# Fitting a helical minibinder to a DUF4279 protein

A surface made largely of loops poses an awkward chemical problem. Its exposed backbone groups and polar side chains are comfortable in water, and a binder that covers them has to make up for the water it displaces. This site, on a DUF4279 domain-containing protein from Bacillales, combines such loops with many acidic residues and a few hydrophobic ones.

The target sequence is: MSLASYIGCNVEIPLTDPDSNDVIVFGPCFSDESMLEIVQDYQFQTNYTYEVSTNWGIELVEWQNVKEKKEAKEKLLTLCKIMESYLEDGDYFELFSCWVGDEDKERVGELNLKINHFNIDELCIPERTLVRIEK

The starting design is a helical minibinder of 94 residues: VKIDLEKVKEALEYLNFYTRYDLEKIDDKKEAKRFDFAAKAAMAFAHLVLKGRKTSKKDKERIIKGFKILLERYKDDEEFYEALSSLLELAENS

A model of the two together, with the target as the first chain:
């Protein structure tokens, strides 16, 4: 099974070169445009949907080992920094991570964050949690 | 073209079972990334088929490349190879 991460936003983001070594990559690295339509239809309220591929999705859970948690925290903080550069004050983006195939399943949790105003070490973001992240 | 959904489900079961286990065995980072990409592409395609969703023509060649990577990796596993081949045929004809 593989974990995928998607974002929704109301601004257009340039797609990243699929061969990039960046921590956060925007675009369909493995997904199909139909899969992005599914996650947009079922999970997001915003107009643009992207897959953020980084070898694994963004998940923060208690049972991760120290290395996995560190990598996931870096991914989330990097994503927030990038999105801050695109968003206007009061705008937001949505984050949803799930096992491949669960894009249309009922979410199991919701979370609201404000960029630069959350404690990364206290976050719990399991699969199928809709995270709204406001600038 | 008639789609045998039970064959798609079977192939997806093989994908879910083997790809996670085998990814952990790949020491070279570039090879592991290439394998992980191929596995995710194949799983996403299989799920779209099961959901009755059309796949995008612009993503077709990338998905086919992923299947070919997996077929080479599993060429000695007769049942998994046949399942992957069936999915590849669907992808080529979609």
């Amino acid at each position: 099974m593989s974990l995928a991460s998607y974002i929704g936003c109301n601004v257009e983001i340039p797609l990243t070169d699929p061969d990039s070594n960046d921590v956060i990559v925007f675009g369909p690295c493995f997904s199909d445009e139909s899969m992005l339509e599914i996650v947009q239809d079922y999970q997001f309220q915003t107009n643009y949907t992207y897959e953020v591929s980084t070898n694994w999705g963004i998940e923060l859970v208690e049972w991760q080992n120290v290395k996995e948690k560190k990598e996931a925290k870096e991914k989330l903080l990097t994503l927030c920094k990038i999105m801050e550069s695109y968003l206007e004050d009061g705008d937001y983006f949505e984050l949803f991570s799930c096992w491949v195939g669960d894009e249309d399943k009922e979410r199991v949790g919701e979370l609201n964050l404000k960029i630069n105003h959350f404690n990364i070490d206290e976050l719990c973001i399991p699969e199928r949690t809709l995270v709204r992240i406001e600038k | 073209v008639k789609i045998d959904l039970e064959k798609v489900k079977e192939a997806l079961e093989y994908l879910n079972f083997y790809t996670r286990y085998d990814l952990e065995k790949i020491d070279d980072k570039k090879e592991a990334k290439r394998f992980d990409f191929a596995a995710k592409a194949a799983m996403a395609f299989a799920h779209l088929v099961l959901k009755g969703r059309k796949t995008s023509k612009k993503d077709k060649e990338r998905i086919i490349k992923g299947f070919k990577i997996l077929l080479e990796r599993y060429k000695d596993d007769e049942e998994f190879y046949e399942a992957l081949s069936s999915l590849l045929e669907l992808a080529e004809n979609s």

Every verdict on binding here comes from a computed assessment of a predicted structure, and nothing is measured. Each design makes one swap in the template, meaning the best binder so far, and is compared with it. A swap is carried forward only when its design becomes the new template.

## The second helix and its flanks

The first design, Lys51→Tyr, is predicted to weaken binding greatly. In the template, Lys51 on the binder's second helix forms a salt bridge with the target's Asp104 and a hydrogen bond to the backbone of target Gly101. The tyrosine version cannot be placed on the target with confidence. A likely reason is that a neutral ring cannot replace a flexible, positive side chain beside an aspartate.

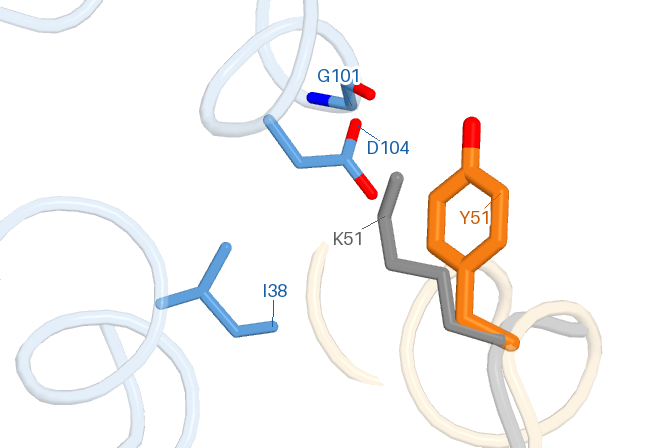
Lys51→Tyr laid onto the template's pose, with the old side chain in gray, the new one in orange, and target Ile38, Gly101 and Asp104 in blue. Only one of the repeated predictions is pictured each time, with dashes for its possible hydrogen bonds; the text follows the consensus of the predictions, so the two can differ.

Arg20→His, on the first helix, leaves predicted binding about the same. The arginine lies against the target's Trp56, while histidine finds no lasting partner, and binder Ala44, Thr55 and Lys58 also lose some packing. The arginine's contact appears dispensable, but with nothing gained, the template stays as it is.

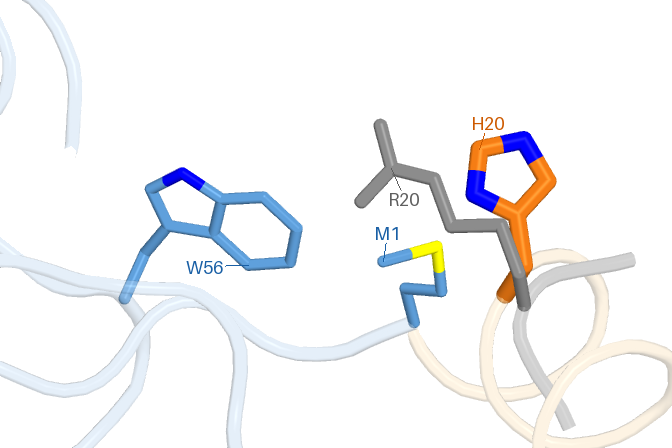
Arg20→His, with target Met1 and Trp56.

With Ala41→Leu, predicted affinity decreases sharply. Ala41, on the binder's second helix, only grazes the target's Phe30, and the leucine design has no reliable bound arrangement. Leucine is normally a good neighbor for an aromatic ring, so the trouble may be a lack of room.

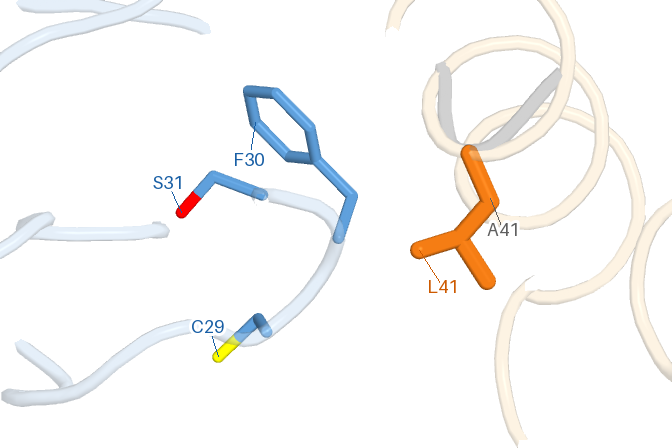
Ala41→Leu laid onto the template's pose, beside target Cys29, Phe30 and Ser31.

Leu48→Asp scores far below the template. Farther along the same helix, Leu48 rests against the target's Asp32, Ser34 and Met35, and no convincing complex emerges once it is replaced. The swap removes a hydrophobic surface and would bring a carboxylate close to target Asp32, probably adding repulsion to the cost of lost packing.

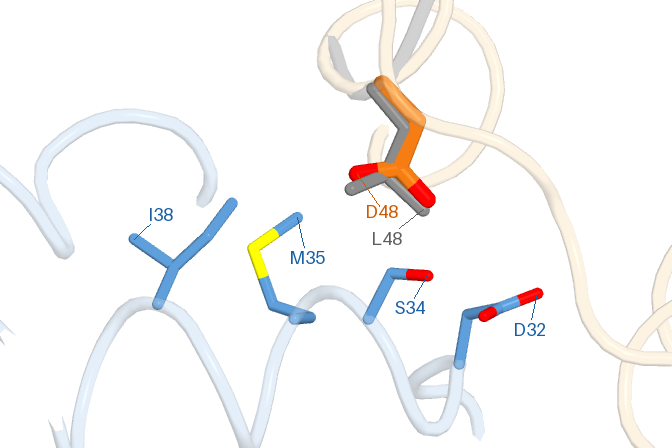
Leu48→Asp laid onto the template's pose, with target Asp32, Ser34, Met35 and Ile38.

## The connecting loop and the third helix

Predicted binding is weaker with Arg53→Gln. From the loop after the binder's second helix, Arg53 leans on the target's Ile38, which the shorter glutamine hardly reaches. Binder Arg62 also loses its packing against target Cys29. Arginine's length seems useful here, and its charge may also suit this acidic target.

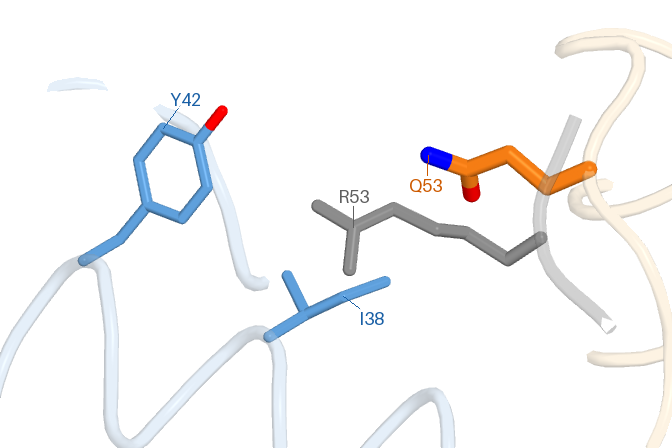
Arg53→Gln, with target Ile38 and Tyr42.

Arg62→Ala is predicted to weaken binding severely. Arg62 extends from the binder's third helix to hydrogen-bond with the backbone of target Cys29 and Ser31, while lying against Cys29 and Phe30. Alanine's methyl group can neither reach as far nor donate hydrogen bonds, which plausibly explains why this design finds no dependable placement.

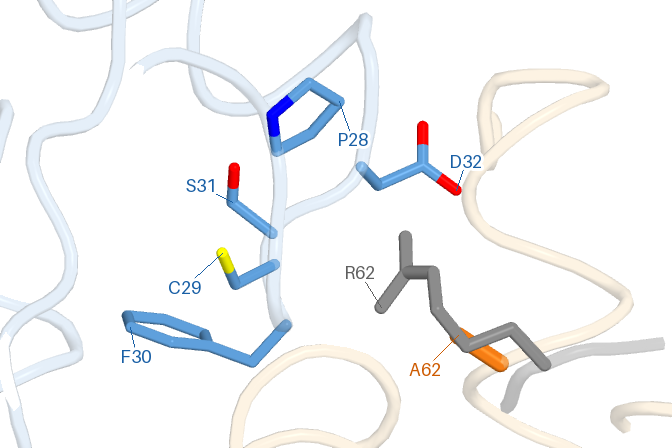
Arg62→Ala laid onto the template's pose, along the target stretch from Pro28 to Asp32.

At the same position, Arg62→Glu scores far below the template, again without a trustworthy complex. Glutamate retains more of arginine's length, but its side chain accepts hydrogen bonds where arginine's donates them. That is probably a poor match for the target's backbone carbonyls, and target Asp32 adds negative charge nearby.

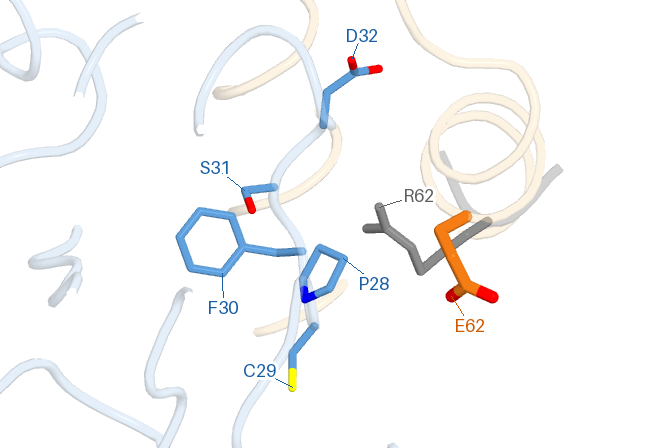
Arg62→Glu laid onto the template's pose, with target Pro28, Cys29, Phe30, Ser31 and Asp32.

## Along the target's loops and N-terminus

Lys33→Arg is predicted to strengthen binding. Lys33, early in the binder's second helix, only brushes the target's Ser20, Asn21 and Asn55. Arginine hydrogen-bonds to the backbone of target Ser20 and packs against target Val25. Elsewhere, binder Ala41 settles onto target Phe30, although binder Glu24 and Asp59 come near like charges, the target's Glu68 and Glu33 respectively. Since the swap preserves charge, the gain probably reflects arginine's longer reach and broad hydrogen-bonding head. This design becomes the template.

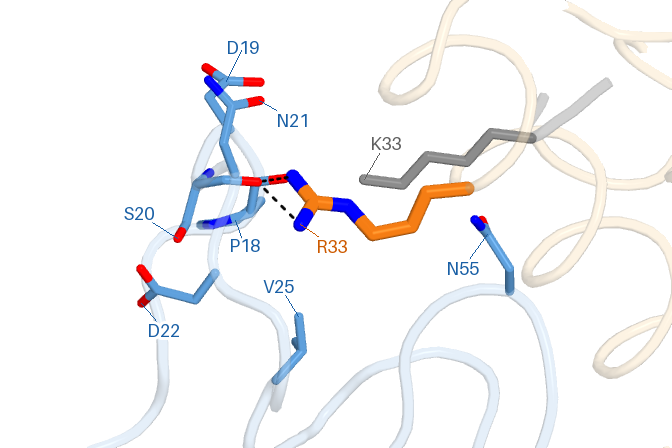
Lys33→Arg, with target residues including Ser20, Asn21, Asp22, Val25 and Asn55.

Predicted affinity decreases steeply with Arg62→Val. In the new template, binder Arg62 hydrogen-bonds to the backbone of target Cys29, Phe30 and Ser31, whereas valine leaves the binder's position uncertain. Small, acidic and branched hydrophobic replacements have now fared alike, suggesting that what they all lack is a long hydrogen-bond donor.

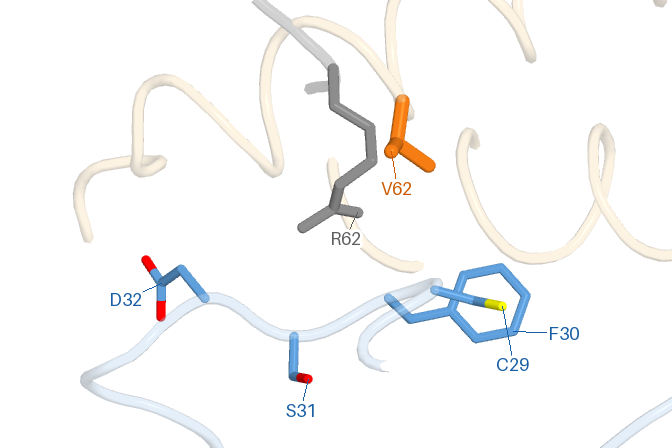
Arg62→Val, with target Cys29, Phe30, Ser31 and Asp32.

Met43→Gln scores above the template. Met43, in the middle of the binder's second helix, sits against the target's Ser2 and Val100. Glutamine keeps that packing and adds hydrogen bonds to both the backbone and the side chain of Ser2. It appears to fill much the same space while offering an amide to the polar groups near the target's N-terminus. The swap joins Arg33 in the template.

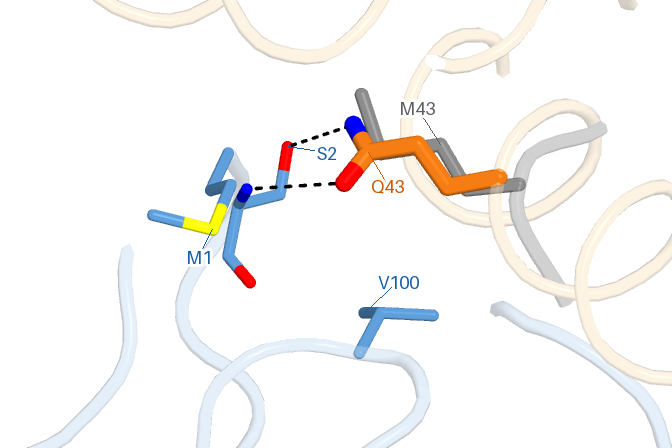
Met43→Gln, with target Met1, Ser2 and Val100.

With Ser56→Val, in the binder's connecting loop, predicted binding is much weaker. The backbone of Ser56 hydrogen-bonds to the target's Asp32. In the valine design the binder shifts on the target, leaving Val56 in glancing contact with target Asn55, and binder Arg62 loses both its hydrogen bond and its packing with target Phe30. Valine has the same backbone groups as serine, so the effect may be indirect: its branched side chain could disfavor the loop shape that presents them.

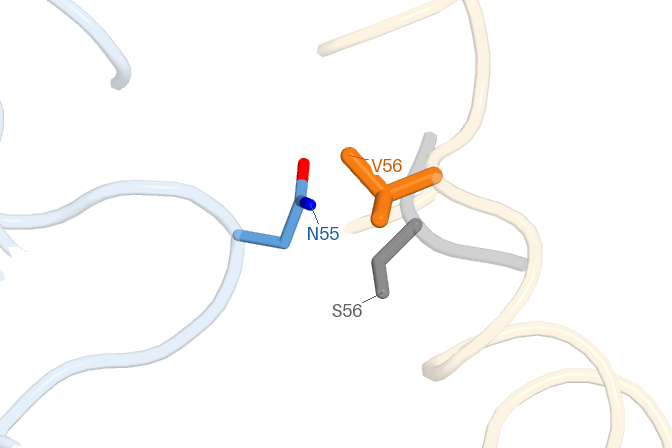
Ser56→Val near target Asn55, with the old binder laid onto the new pose.

## The second helix around the target's Phe30

Predicted affinity increases with Phe37→Gln. Both the old and the new side chain lie against the target's Phe30, and the only other change in contacts is that binder Arg62 stops packing on that ring. The contacts do not explain the gain, though they suggest that Phe30 does not need an aromatic partner here. Gln37 is carried into the template.

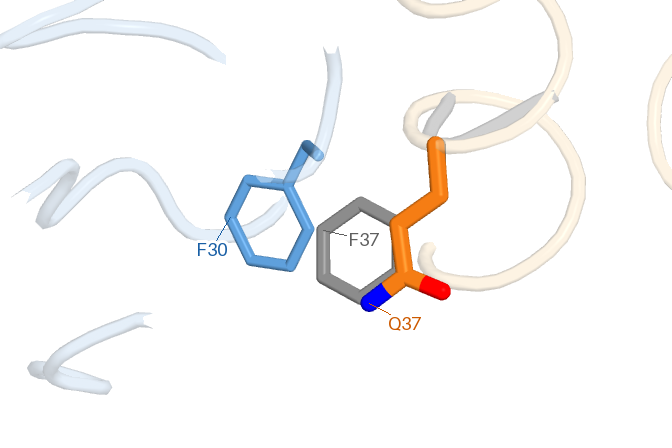
Phe37→Gln, with target Phe30.

Ala44→Asp is predicted to weaken binding drastically. Binder Ala44 now nestles against the target's Ser31 and Met35, and aspartate in its place yields no credible bound structure. A larger, charged group would probably have to shed water to enter a space that suits a methyl group.

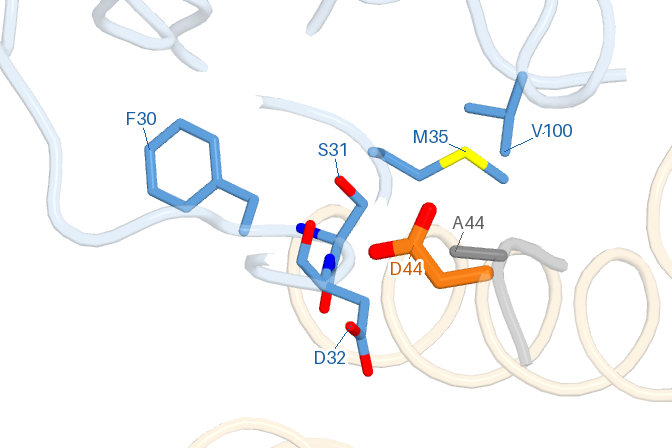
Ala44→Asp laid onto the template's pose, with target Phe30, Ser31, Asp32, Met35 and Val100.

Ala41→Trp scores far below the template. Where alanine just skims the target's Phe30 and Ser31, tryptophan packs against Phe30, and contacts change across the interface. Binder Arg33 gains a hydrogen bond to target Asn21 but loses its bond to the backbone of target Asp22. Binder Lys40 bonds to the backbone of target Asn55, and binder Lys51 packs against target Gly101. On the binder's first helix, Leu23 leaves target Trp56 and Glu24 moves away from target Glu68. Together with the leucine result, this suggests that bulk at position 41 disturbs how the binder sits.

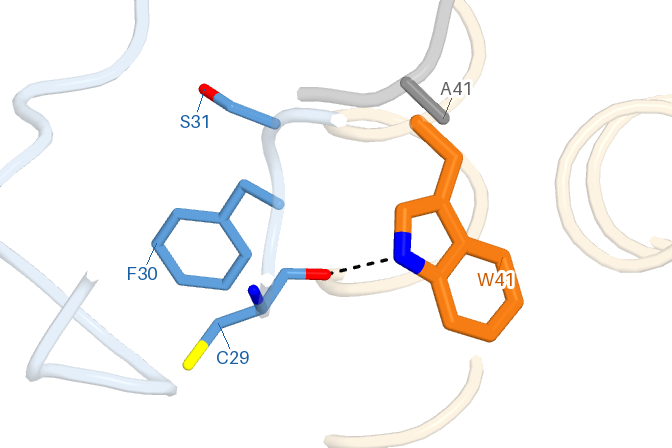
Ala41→Trp, with target Cys29, Phe30 and Ser31.

Predicted binding is weaker after Arg33→Leu. In this template, binder Arg33 hydrogen-bonds to the backbone of target Ser20 and Asp22, and its own backbone bonds to target Asn55. Leucine trades these for packing against target Thr54. Binder Arg62 regains packing on target Phe30, while binder Ala44 loses it with target Ser31. A hydrophobic contact seems a poor substitute for a positive hydrogen-bond donor beside this acidic loop, and arginine stays.

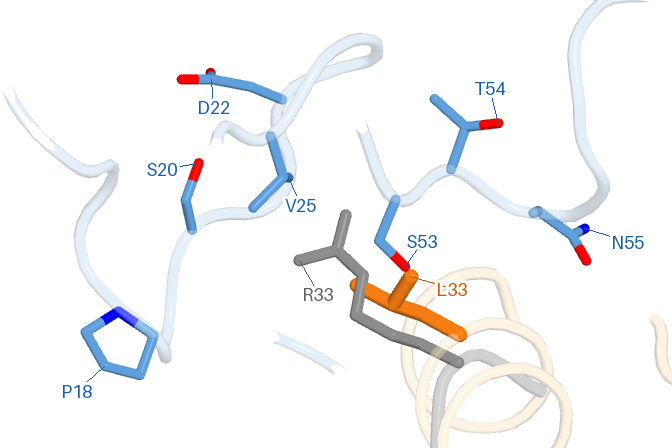
Arg33→Leu, with target residues including Ser20, Asp22, Thr54 and Asn55.

Ala44→Ile brings a large decrease in predicted affinity. Isoleucine keeps alanine's contacts with the target's Ser31 and Met35 and also reaches target Val100. Much as with Trp41, binder Lys40 and Lys51 gain contacts with target Asn55 and Gly101, while binder Leu23, Glu24 and Arg33 part from target Trp56, Glu68 and Asp22, respectively. Because both a charged and a hydrophobic replacement do badly at position 44, size is the likeliest shared cause. A side chain can gain neighbors and still worsen the overall fit.

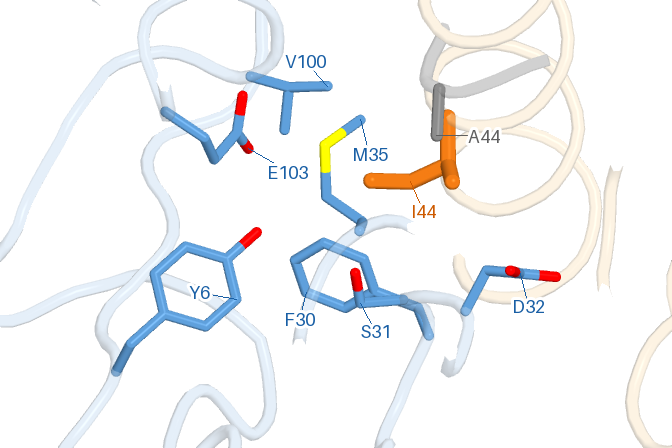
Ala44→Ile, with target residues including Phe30, Ser31, Met35 and Val100.

## The interface as a whole

The best design is Lys33→Arg + Phe37→Gln + Met43→Gln, with every swap on the second helix. Its predicted binding is much stronger than the starting design's, and its interface is modelled with confidence.

Its sequence is: VKIDLEKVKEALEYLNFYTRYDLEKIDDKKEARRFDQAAKAAQAFAHLVLKGRKTSKKDKERIIKGFKILLERYKDDEEFYEALSSLLELAENS

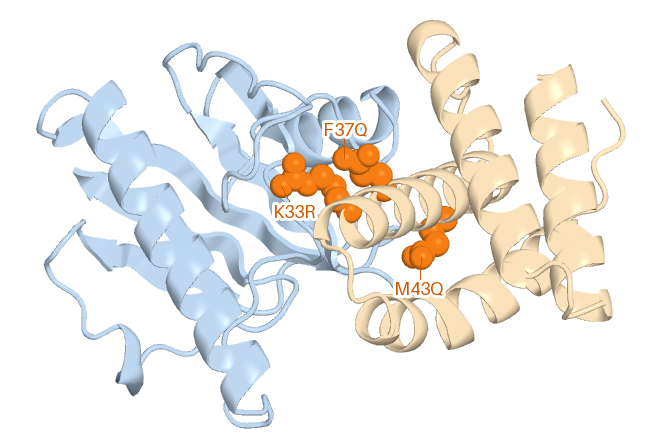
The final complex, with the target in pale blue, the binder in pale orange, and side chains that differ from the start as orange spheres.

The predictions favor a binder that reaches the target's exposed backbone with long hydrogen-bond donors. That means arginine at binder position 33 for the loop around target Ser20, arginine at 62 for target Phe30 and Ser31, and glutamine at 43 for target Ser2. Lysine at 51 serves both the backbone of target Gly101 and the charge of target Asp104. Binder Lys40 and His47 also bond to the target's backbone, though no swap tests them.

For packing, the predictions favor leucine at binder position 48, arginine over glutamine at 53, and glutamine over phenylalanine at 37. They prefer small residues where the fit appears tight, with alanine at 41 and 44, and serine in the loop at 56, while position 20 tolerates histidine. They disfavor extra bulk at 41 or 44, acidic side chains at 44, 48 or 62, valine at 56, and trading the long donors at 33, 51 or 62 for hydrophobic or aromatic groups.